# Minibinder variants against a SOUL heme-binding protein

The target was the SOUL heme-binding protein from Candidatus Pelagibacterales.

Target sequence: MKKFLSIVFLSLIITSNSMSYEEANYEVVKKNEVYEIRKYSDRLAIETDISNEGNSFRKLFNYISGNNTKNEEIKMTTPVTQMEKKGNMTMQFYLPSRFNKENIPSPSNPDVKILNIKGGYYAVIRYSGRASDKNFIKHKSILENELKKDNMIILSPPIKATYDGPFTLPMNRRNEAMFEINIKNKGEI

Starting binder: NVEEDTEEQMKLFAQAKEEAEKVAKRMAKGELTEEEINKFRQVWYLAFSGKENLAKELETLRSI

The predicted pose of the binder on its target:
Amino acid sequence: MKKFLSIVFLSLIITSNSMSYEEANYEVVKKNEVYEIRKYSDRLAIETDISNEGNSFRKLFNYISGNNTKNEEIKMTTPVTQMEKKGNMTMQFYLPSRFNKENIPSPSNPDVKILNIKGGYYAVIRYSGRASDKNFIKHKSILENELKKDNMIILSPPIKATYDGPFTLPMNRRNEAMFEINIKNKGEI
Amino acid sequence: NVEEDTEEQMKLFAQAKEEAEKVAKRMAKGELTEEEINKFRQVWYLAFSGKENLAKELETLRSI
């Protein structure tokens, strides 16, 4: 257990300094000065509810550190996302692209769930600074207002996406606010 | 004052990064207790939640 956890932590430190984390591929299908629209394919993720104790990150991190039925260590990816589901805030880690429904190890912790995120279109605003709630609310509101002006149909609650850990200067950090959108009623982009 | 704050933050960042690398190396050798691992993990959680305080996180890292 301790050796498996240390490999994951060392990888996170090294990756922050010398390599980027894996990120799901997407196509930018439209862009203006405020936001862009991305097309994502299906993605696998692990998810847990956010508690007041801050245990959500620990539960997900333990899974990728070997707290799963295969005792498999899994490299962390970006972003870490947070969104509301059924009245509760939730947190997601996305799995590397090598995983599918057949090879993904089951969680050992019953609070951790495997999620298949269906591909779709997302409107995204990128911003820098700390991943604070204040900074997210500001940019989420800018995006939401722009989407309403553009007559876009919003399909999801706001999604908070964080790409950088504590060892990246805030001015250099990548943060995003996202909404899943429906483009079928707007014709082709 | 703004320049001093920025330089102070960059200095704290460099120190925190150095301390985190030391902790990660000890962790790779299996030298950390469960409590120490939890402290290290909390630094990452606070950053991803936008709640980090770099001086406090440096203090936490040095306590490991």
């Amino acid at each position: 257990m301790k050796k498996f956890l240390s490999i994951v932590f060392l990888s996170l430190i090294i990756t922050s300094n010398s390599m980027s984390y894996e990120e799901a591929n997407y196509e930018v299908v439209k862009k203006n000065e405020v936001y862009e629209i991305r097309k994502y394919s299906d993605r696998l993720a692990i998810e847990t509810d956010i508690s007041n104790e801050g245990n959500s990150f620990r539960k997900l991190f333990n899974y990728i550190s070997g707290n799963n039925t295969k005792n498999e260590e899994i490299k962390m990816t970006t972003p870490v996302t947070q969104m509301e589901k059924k009245g509760n805030m939730t947190m997601q880690f996305y799995l590397p692209s090598r995983f599918n429904k057949e090879n993904i190890p089951s969680p050992s912790n019953p609070d951790v769930k495997i999620l298949n995120i269906k591909g779709g279109y997302y409107a995204v605003i990128r911003y820098s600074g700390r991943a604070s709630d204040k900074n997210f609310i500001k940019h989420k509101s800018i995006l939401e207002n722009e989407l309403k002006k553009d007559n876009m149909i919003i399909l999801s609650p706001p999604i908070k996406a964080t790409y950088d850990g504590p060892f990246t200067l805030p001015m250099n950090r990548r943060n995003e606010a996202m909404f899943e959108i429906n483009i079928k009623n707007k014709g082709e982009i | 004052n703004v320049e001093e704050d920025t330089e102070e933050q960059m200095k704290l960042f460099a120190q925190a990064k150095e301390e985190a690398e030391k902790v990660a190396k000890r962790m790779a050798k299996g030298e950390l207790t469960e409590e120490e691992i939890n402290k290290f993990r909390q630094v990452w959680y606070l950053a991803f939640s936008g709640k980090e305080n770099l001086a406090k996180e440096l203090e936490t890292l040095r306590s490991i």

Every structure and outcome described here was computed, and none was measured.

## The two helices and the loop after them

The first design put A24Y in the binder's first helix and G50Q in the loop after its second. The starting binder could not be placed reliably on the target, so neither old residue had known contacts. The pair was predicted to be harmful and was dropped. Placement remained uncertain, leaving no structural explanation.

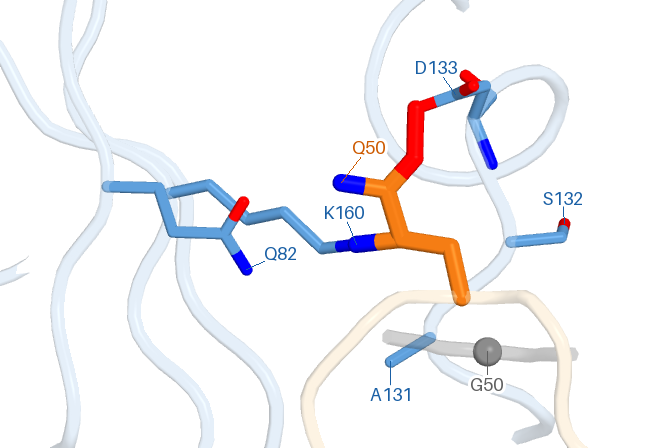
G50Q, with the old residue gray, the new one orange, and target Gln82, Ala131, Ser132, Asp133 and Lys160 blue. These views use one predicted model apiece and draw its polar contacts as dashes; some don't hold up in repeat predictions, and the text doesn't count them.

K17W and M27L changed two first-helix residues whose partners were likewise unknown. The calculation disfavored them relative to the start, again without settling on a binding mode.

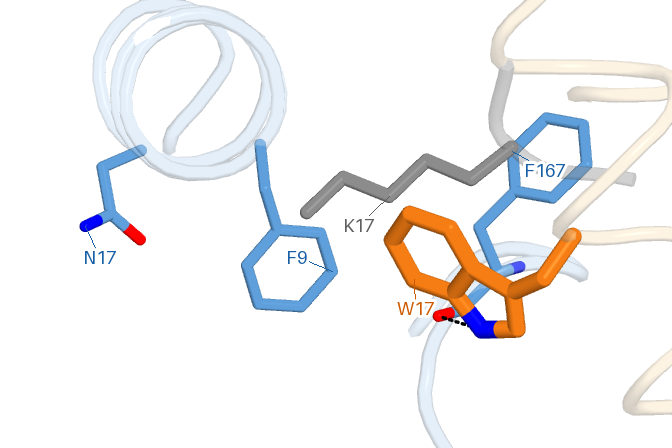
K17W, with target Phe9, Asn17 and Phe167.

A28P and I37L altered one position in each helix, neither with assignable contacts. The predicted effect was negative, so the start remained the working design. Proline may have disturbed the first helix, but there was no dependable complex to inspect.

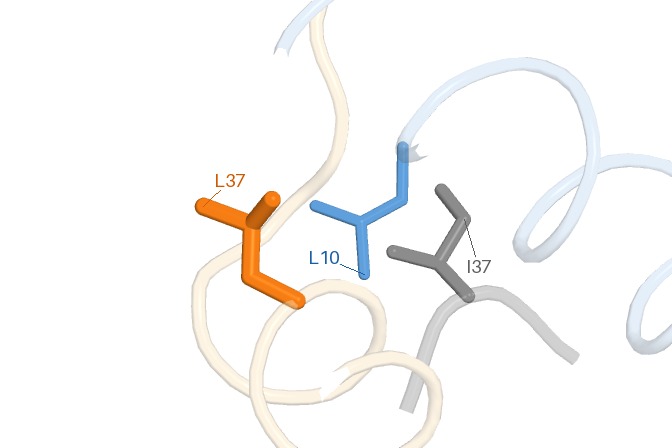
I37L and target Leu10, with the old binder superimposed on the new pose.

R41W replaced a second-helix arginine that had no defined partner. It was predicted to be beneficial and gave a new working design. The binder now had a clear placement, with its Trp41 against target Phe9, Phe57, Arg58 and Phe61. An aromatic ring probably suited this phenylalanine cluster better than a positive charge beside the target's own arginine.

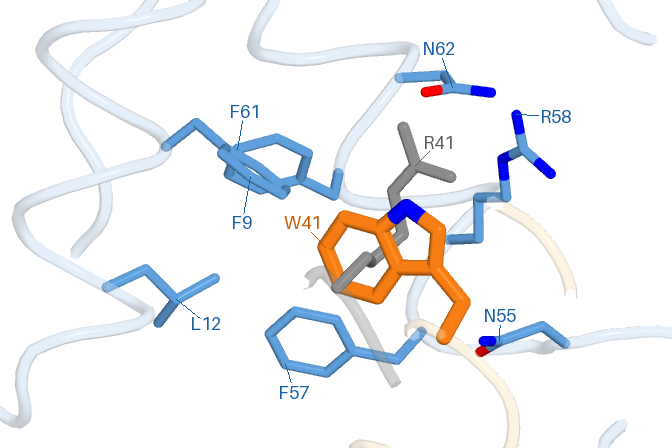
R41W, with target Phe9, Phe57, Arg58 and Phe61.

## Along the helical face

V2D and W44L came together. Binder Val2 had no consistent partner, while Trp44 lay against target Leu12, Ile13, Phe57 and Pro166. Predicted affinity was higher, and both mutations were kept. Binder Asp2 stayed free and Leu44 retained only target Pro166, but the first helix gained contacts with target Leu10, Ile14 and Thr15. Less bulk may have let that helix settle closer, although neither mutation was tested alone.

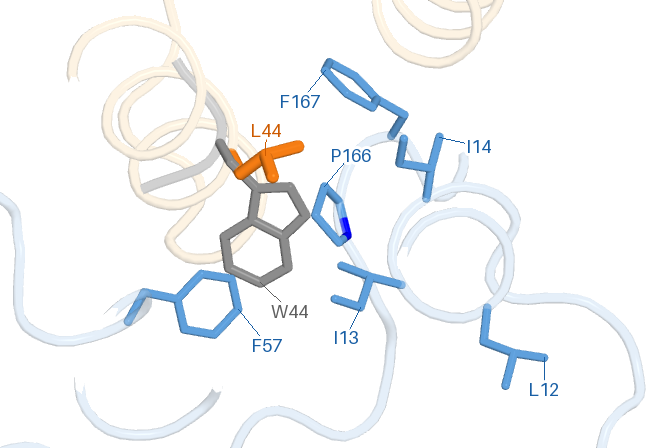
W44L, with target Leu12, Ile13, Phe57 and Pro166.

S49T changed a serine that only grazed target Gln82, Ala131, Ser132 and Lys160. It was predicted to be neutral and was not adopted. Threonine brushed the same residues, so its extra methyl apparently found little to do.

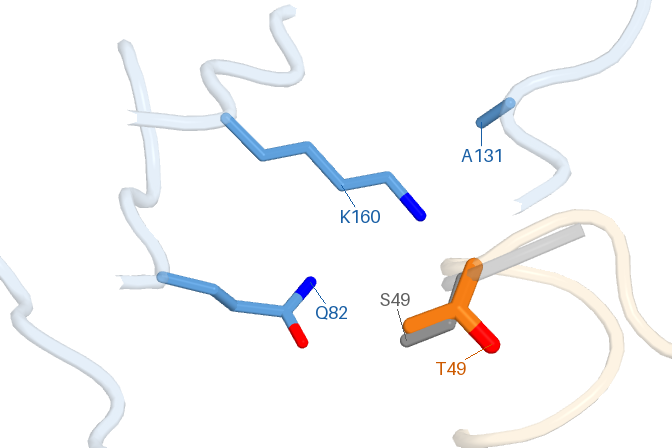
S49T, with target Gln82, Ala131 and Lys160.

A16W and A28Q enlarged alanines that touched target Phe167 and Ile7, respectively. Predicted affinity hardly moved, and the working design stood. Binder Trp16 reached target Pro166 as well as Phe167, and binder Gln28 met target Leu10. The first helix lost contacts with target Ile7, Ile14 and Thr15, perhaps cancelling those gains.

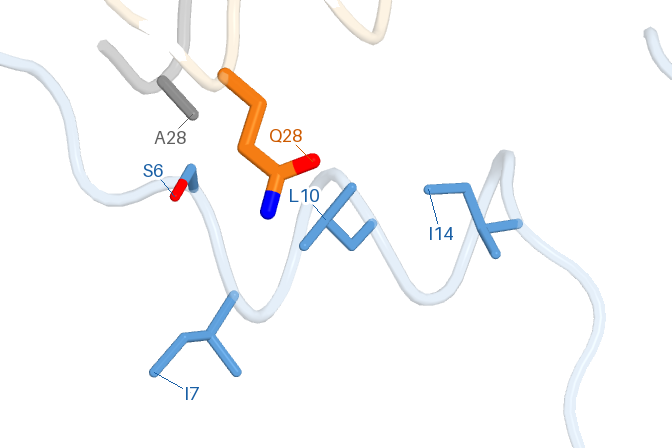
A28Q, with target Ser6, Ile7, Leu10 and Ile14.

V43Y replaced a valine just within reach of target Phe167. The mutation was disfavored by the calculation and set aside. Tyrosine did pack against that ring, but binder Ala16, Lys17 and Ala20 lost contacts, suggesting that it displaced the first helix.

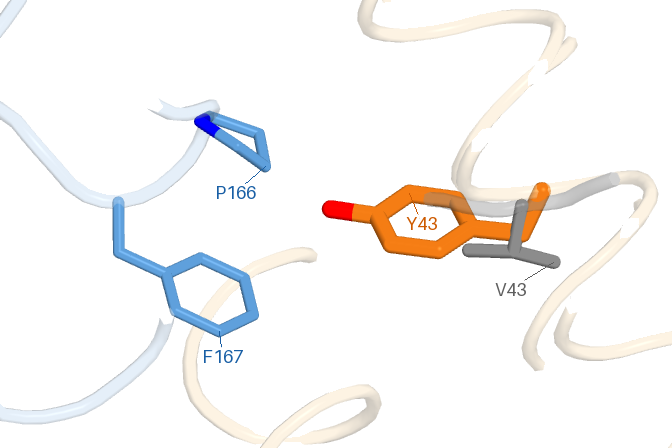
V43Y, with target Pro166 and Phe167.

I37M and N38Y both concerned target Arg58, which binder Ile37 skimmed and binder Asn38 hydrogen-bonded. The pair was predicted to be strongly deleterious and was discarded. The binder no longer docked reliably. Losing the hydrogen bond or crowding the arginine could have been responsible, but the two mutations could not be separated.

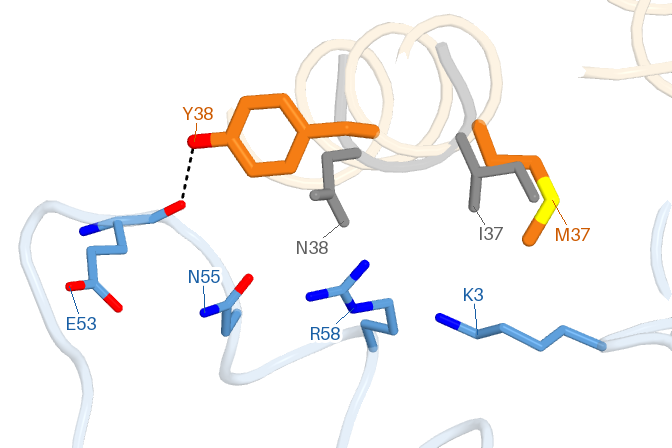
N38Y and I37M, with target Lys3, Glu53, Asn55 and Arg58.

## Around the target's Arg130 and Phe167 loops

The next design combined E4Y, at a glutamate with no lasting contact, and A47F, at an alanine resting on target Pro166 and Phe167. The predicted effect was large and positive, and this became the working design. Binder Tyr4 lay on target Pro170, while binder Phe47 kept the alanine's partners. Binder Asp2 also formed hydrogen bonds to target Ser132 and the backbone of target Arg130. Aromatic rings pack well against proline, which may explain the joint benefit.

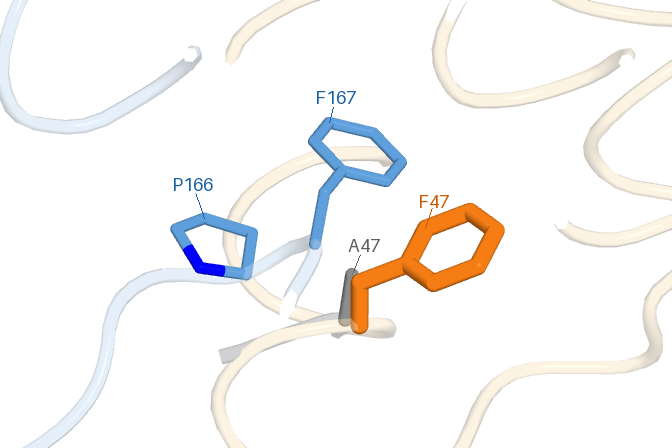
A47F, with target Pro166 and Phe167.

D2L and F47E followed. Besides its hydrogen bonds, binder Asp2 had a salt bridge to target Arg130, and binder Phe47 covered target Pro166 and Phe167. Predicted affinity was lower, so neither mutation was retained. Leucine preserved the backbone bond but lost the salt bridge and the bond to target Ser132, while glutamate sat against the same proline and phenylalanine. Either the missing polar contacts or a charge on nonpolar surface could account for the decline.

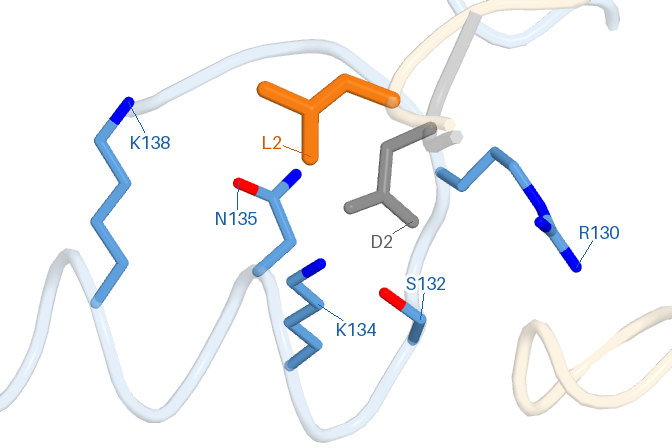
D2L, with target Arg130, Ser132, Lys134 and Asn135.

F13V and F48L trimmed two binder rings, the first touching target Phe167, Thr168 and Leu169, the second target Phe57, Val80 and Thr162. The pair was predicted to be harmless, but offered no gain and was not kept. Binder Val13 still reached target Phe167 and Leu169, and binder Leu48 met target Phe57, Gly165 and Pro166. Smaller hydrophobic side chains seemed able to find comparable packing.

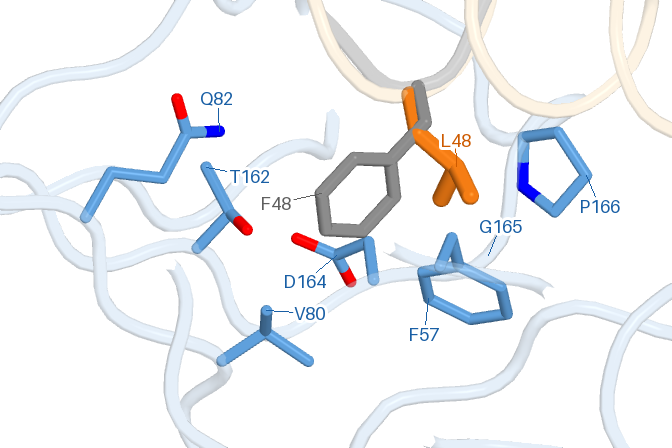
F48L, with target Phe57, Val80, Thr162, Gly165 and Pro166.

D5Y changed an unengaged N-terminal aspartate, and F13N, in the same design, removed the ring lying along target Phe167 to Leu169. The calculation favored the pair, and both entered the working design. Binder Tyr5 packed against target Arg130, Leu169 and Pro170, while binder Asn13 hydrogen-bonded to the backbone of target Phe167. The N-terminus also shifted: binder Glu3 took over the hydrogen bonds to target Arg130 and Ser132, and binder Asp2 paired with target Lys134. Added ring packing and a polar partner for the loop backbone may both have contributed.

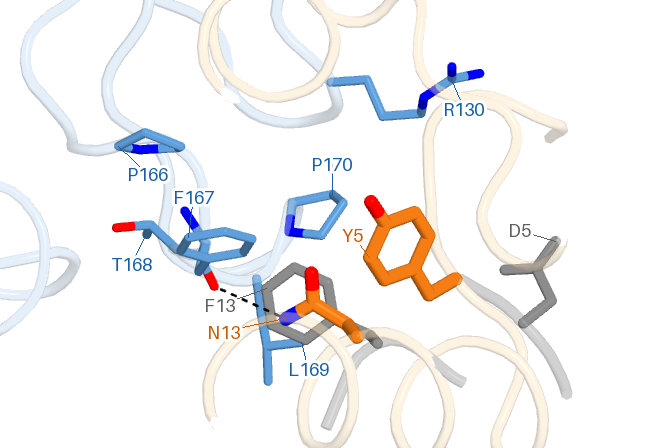
F13N and D5Y, with target Arg130, Phe167, Leu169 and Pro170.

K17F and G50I replaced a lysine lying on target Phe167 and a glycine whose backbone hydrogen-bonded to target Arg130. Predicted affinity was far lower, and the design was abandoned. Binder Phe17 touched target Ile14 and Phe167, but binder Ile50 lost the hydrogen bond and scarcely reached target Ser132 and Asp133. The loop may need glycine's backbone freedom. That would fit the earlier G50Q design, although neither isolated this position.

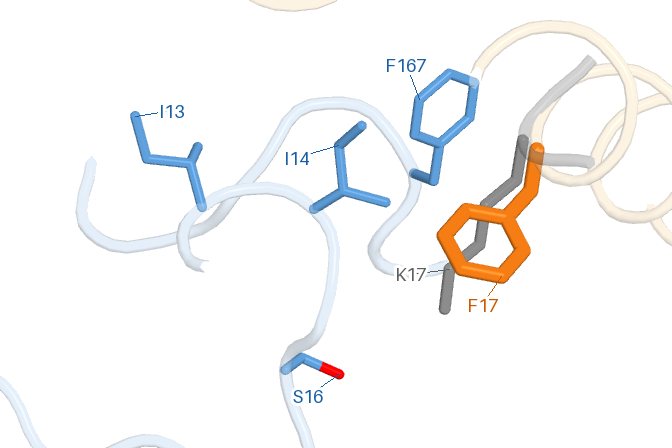
K17F, with target Ile13, Ile14, Ser16 and Phe167.

## The target's Phe57 patch and the binder's N-terminus

Q42E altered a glutamine that hydrogen-bonded to the backbone of target Gly54. The change was predicted to be neutral, and glutamine stayed. Glutamate lost that bond, but the backbone of binder Trp41 gained one to target Asn55, possibly in compensation.

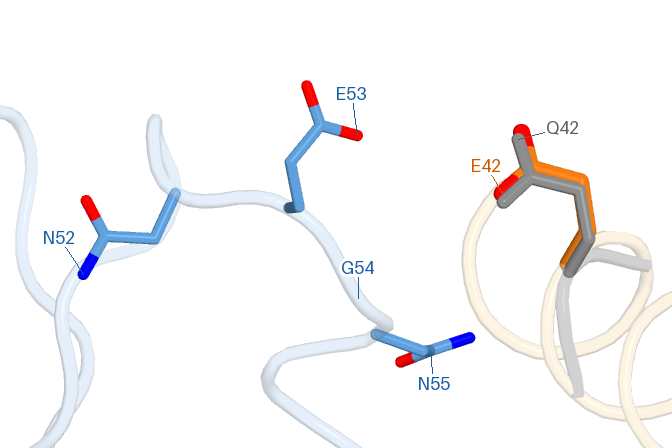
Q42E, with target Asn52, Glu53, Gly54 and Asn55.

E3D and W41F shortened the glutamate bonded to target Arg130 and Ser132 and shrank the ring against target Phe57, Arg58 and Phe61. The calculation showed no clear preference, leaving the working design unchanged. Binder Asp3 kept the backbone bond and formed a salt bridge with target Lys138. Binder Phe41 held the tryptophan's partners, suggesting that a smaller aromatic could serve.

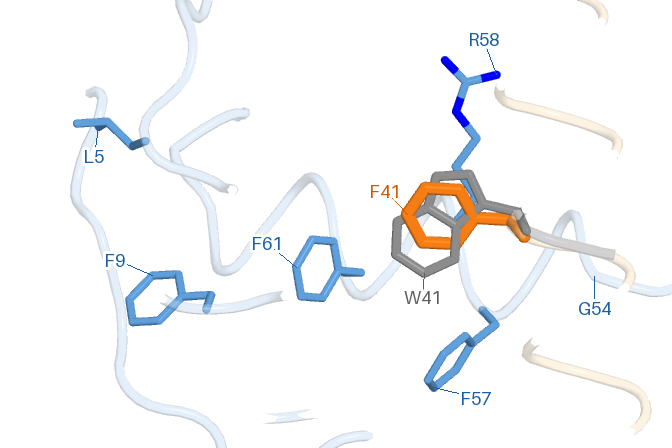
W41F, with target Phe57, Arg58 and Phe61.

Y4M replaced a tyrosine that hydrogen-bonded to target Ser128 and packed against it, Gly129, Pro170 and Met171. The predicted effect was negligible, and tyrosine was retained. Methionine gave up the serine but kept the other contacts, so packing probably mattered more here than the hydroxyl or the ring itself.

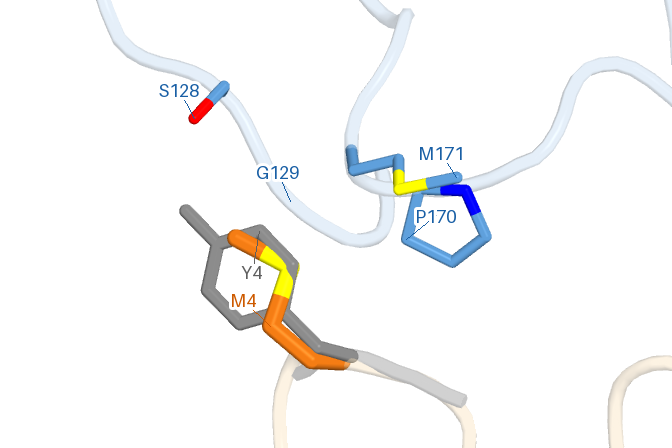
Y4M, with target Ser128, Gly129, Pro170 and Met171.

## The whole interface

The best design carried V2D, E4Y, D5Y, F13N, R41W, W44L and A47F. It had a confidently modelled interface and was strongly favored over the start.

Final binder: NDEYYTEEQMKLNAQAKEEAEKVAKRMAKGELTEEEINKFWQVLYLFFSGKENLAKELETLRSI

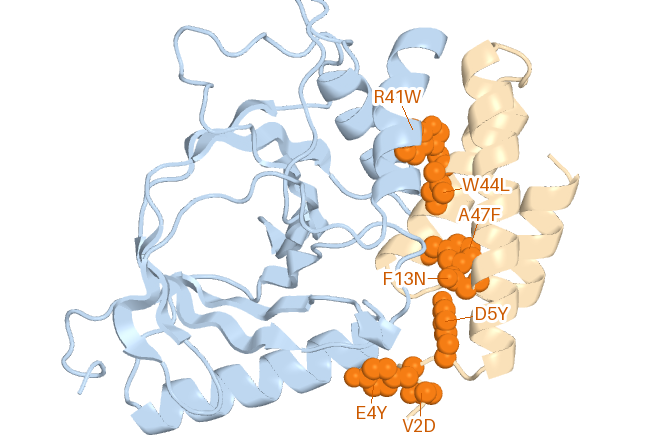
The final complex, with the target pale blue, the binder pale orange and side chains differing from the start as orange spheres.

The predictions favored a binder that covered two nonpolar patches. Target Phe57 and Phe61 suited an aromatic at binder position 41, with binder Tyr45 and a hydrophobic residue at 48 alongside. The target's loop from Pro166 to Met171 suited binder Leu44, Phe47, Tyr5 and Asn13, plus tyrosine or methionine at position 4, though most of these preferences came from paired mutations.

Polar contacts bordered both patches in the favored model. Acidic binder residues 2 and 3 met the target's stretch from Arg130 to Asn135, binder Gly50 and Glu52 held target Arg130, and binder Glu34 and Asn38 engaged target Arg58. The calculations disfavored tyrosine at binder position 43, along with designs that replaced Gly50, changed positions 37 and 38 to methionine and tyrosine, or combined a nonpolar residue 2 with a charged residue 47. Extra bulk was not predicted to help where it cost the binder as much packing elsewhere as it added.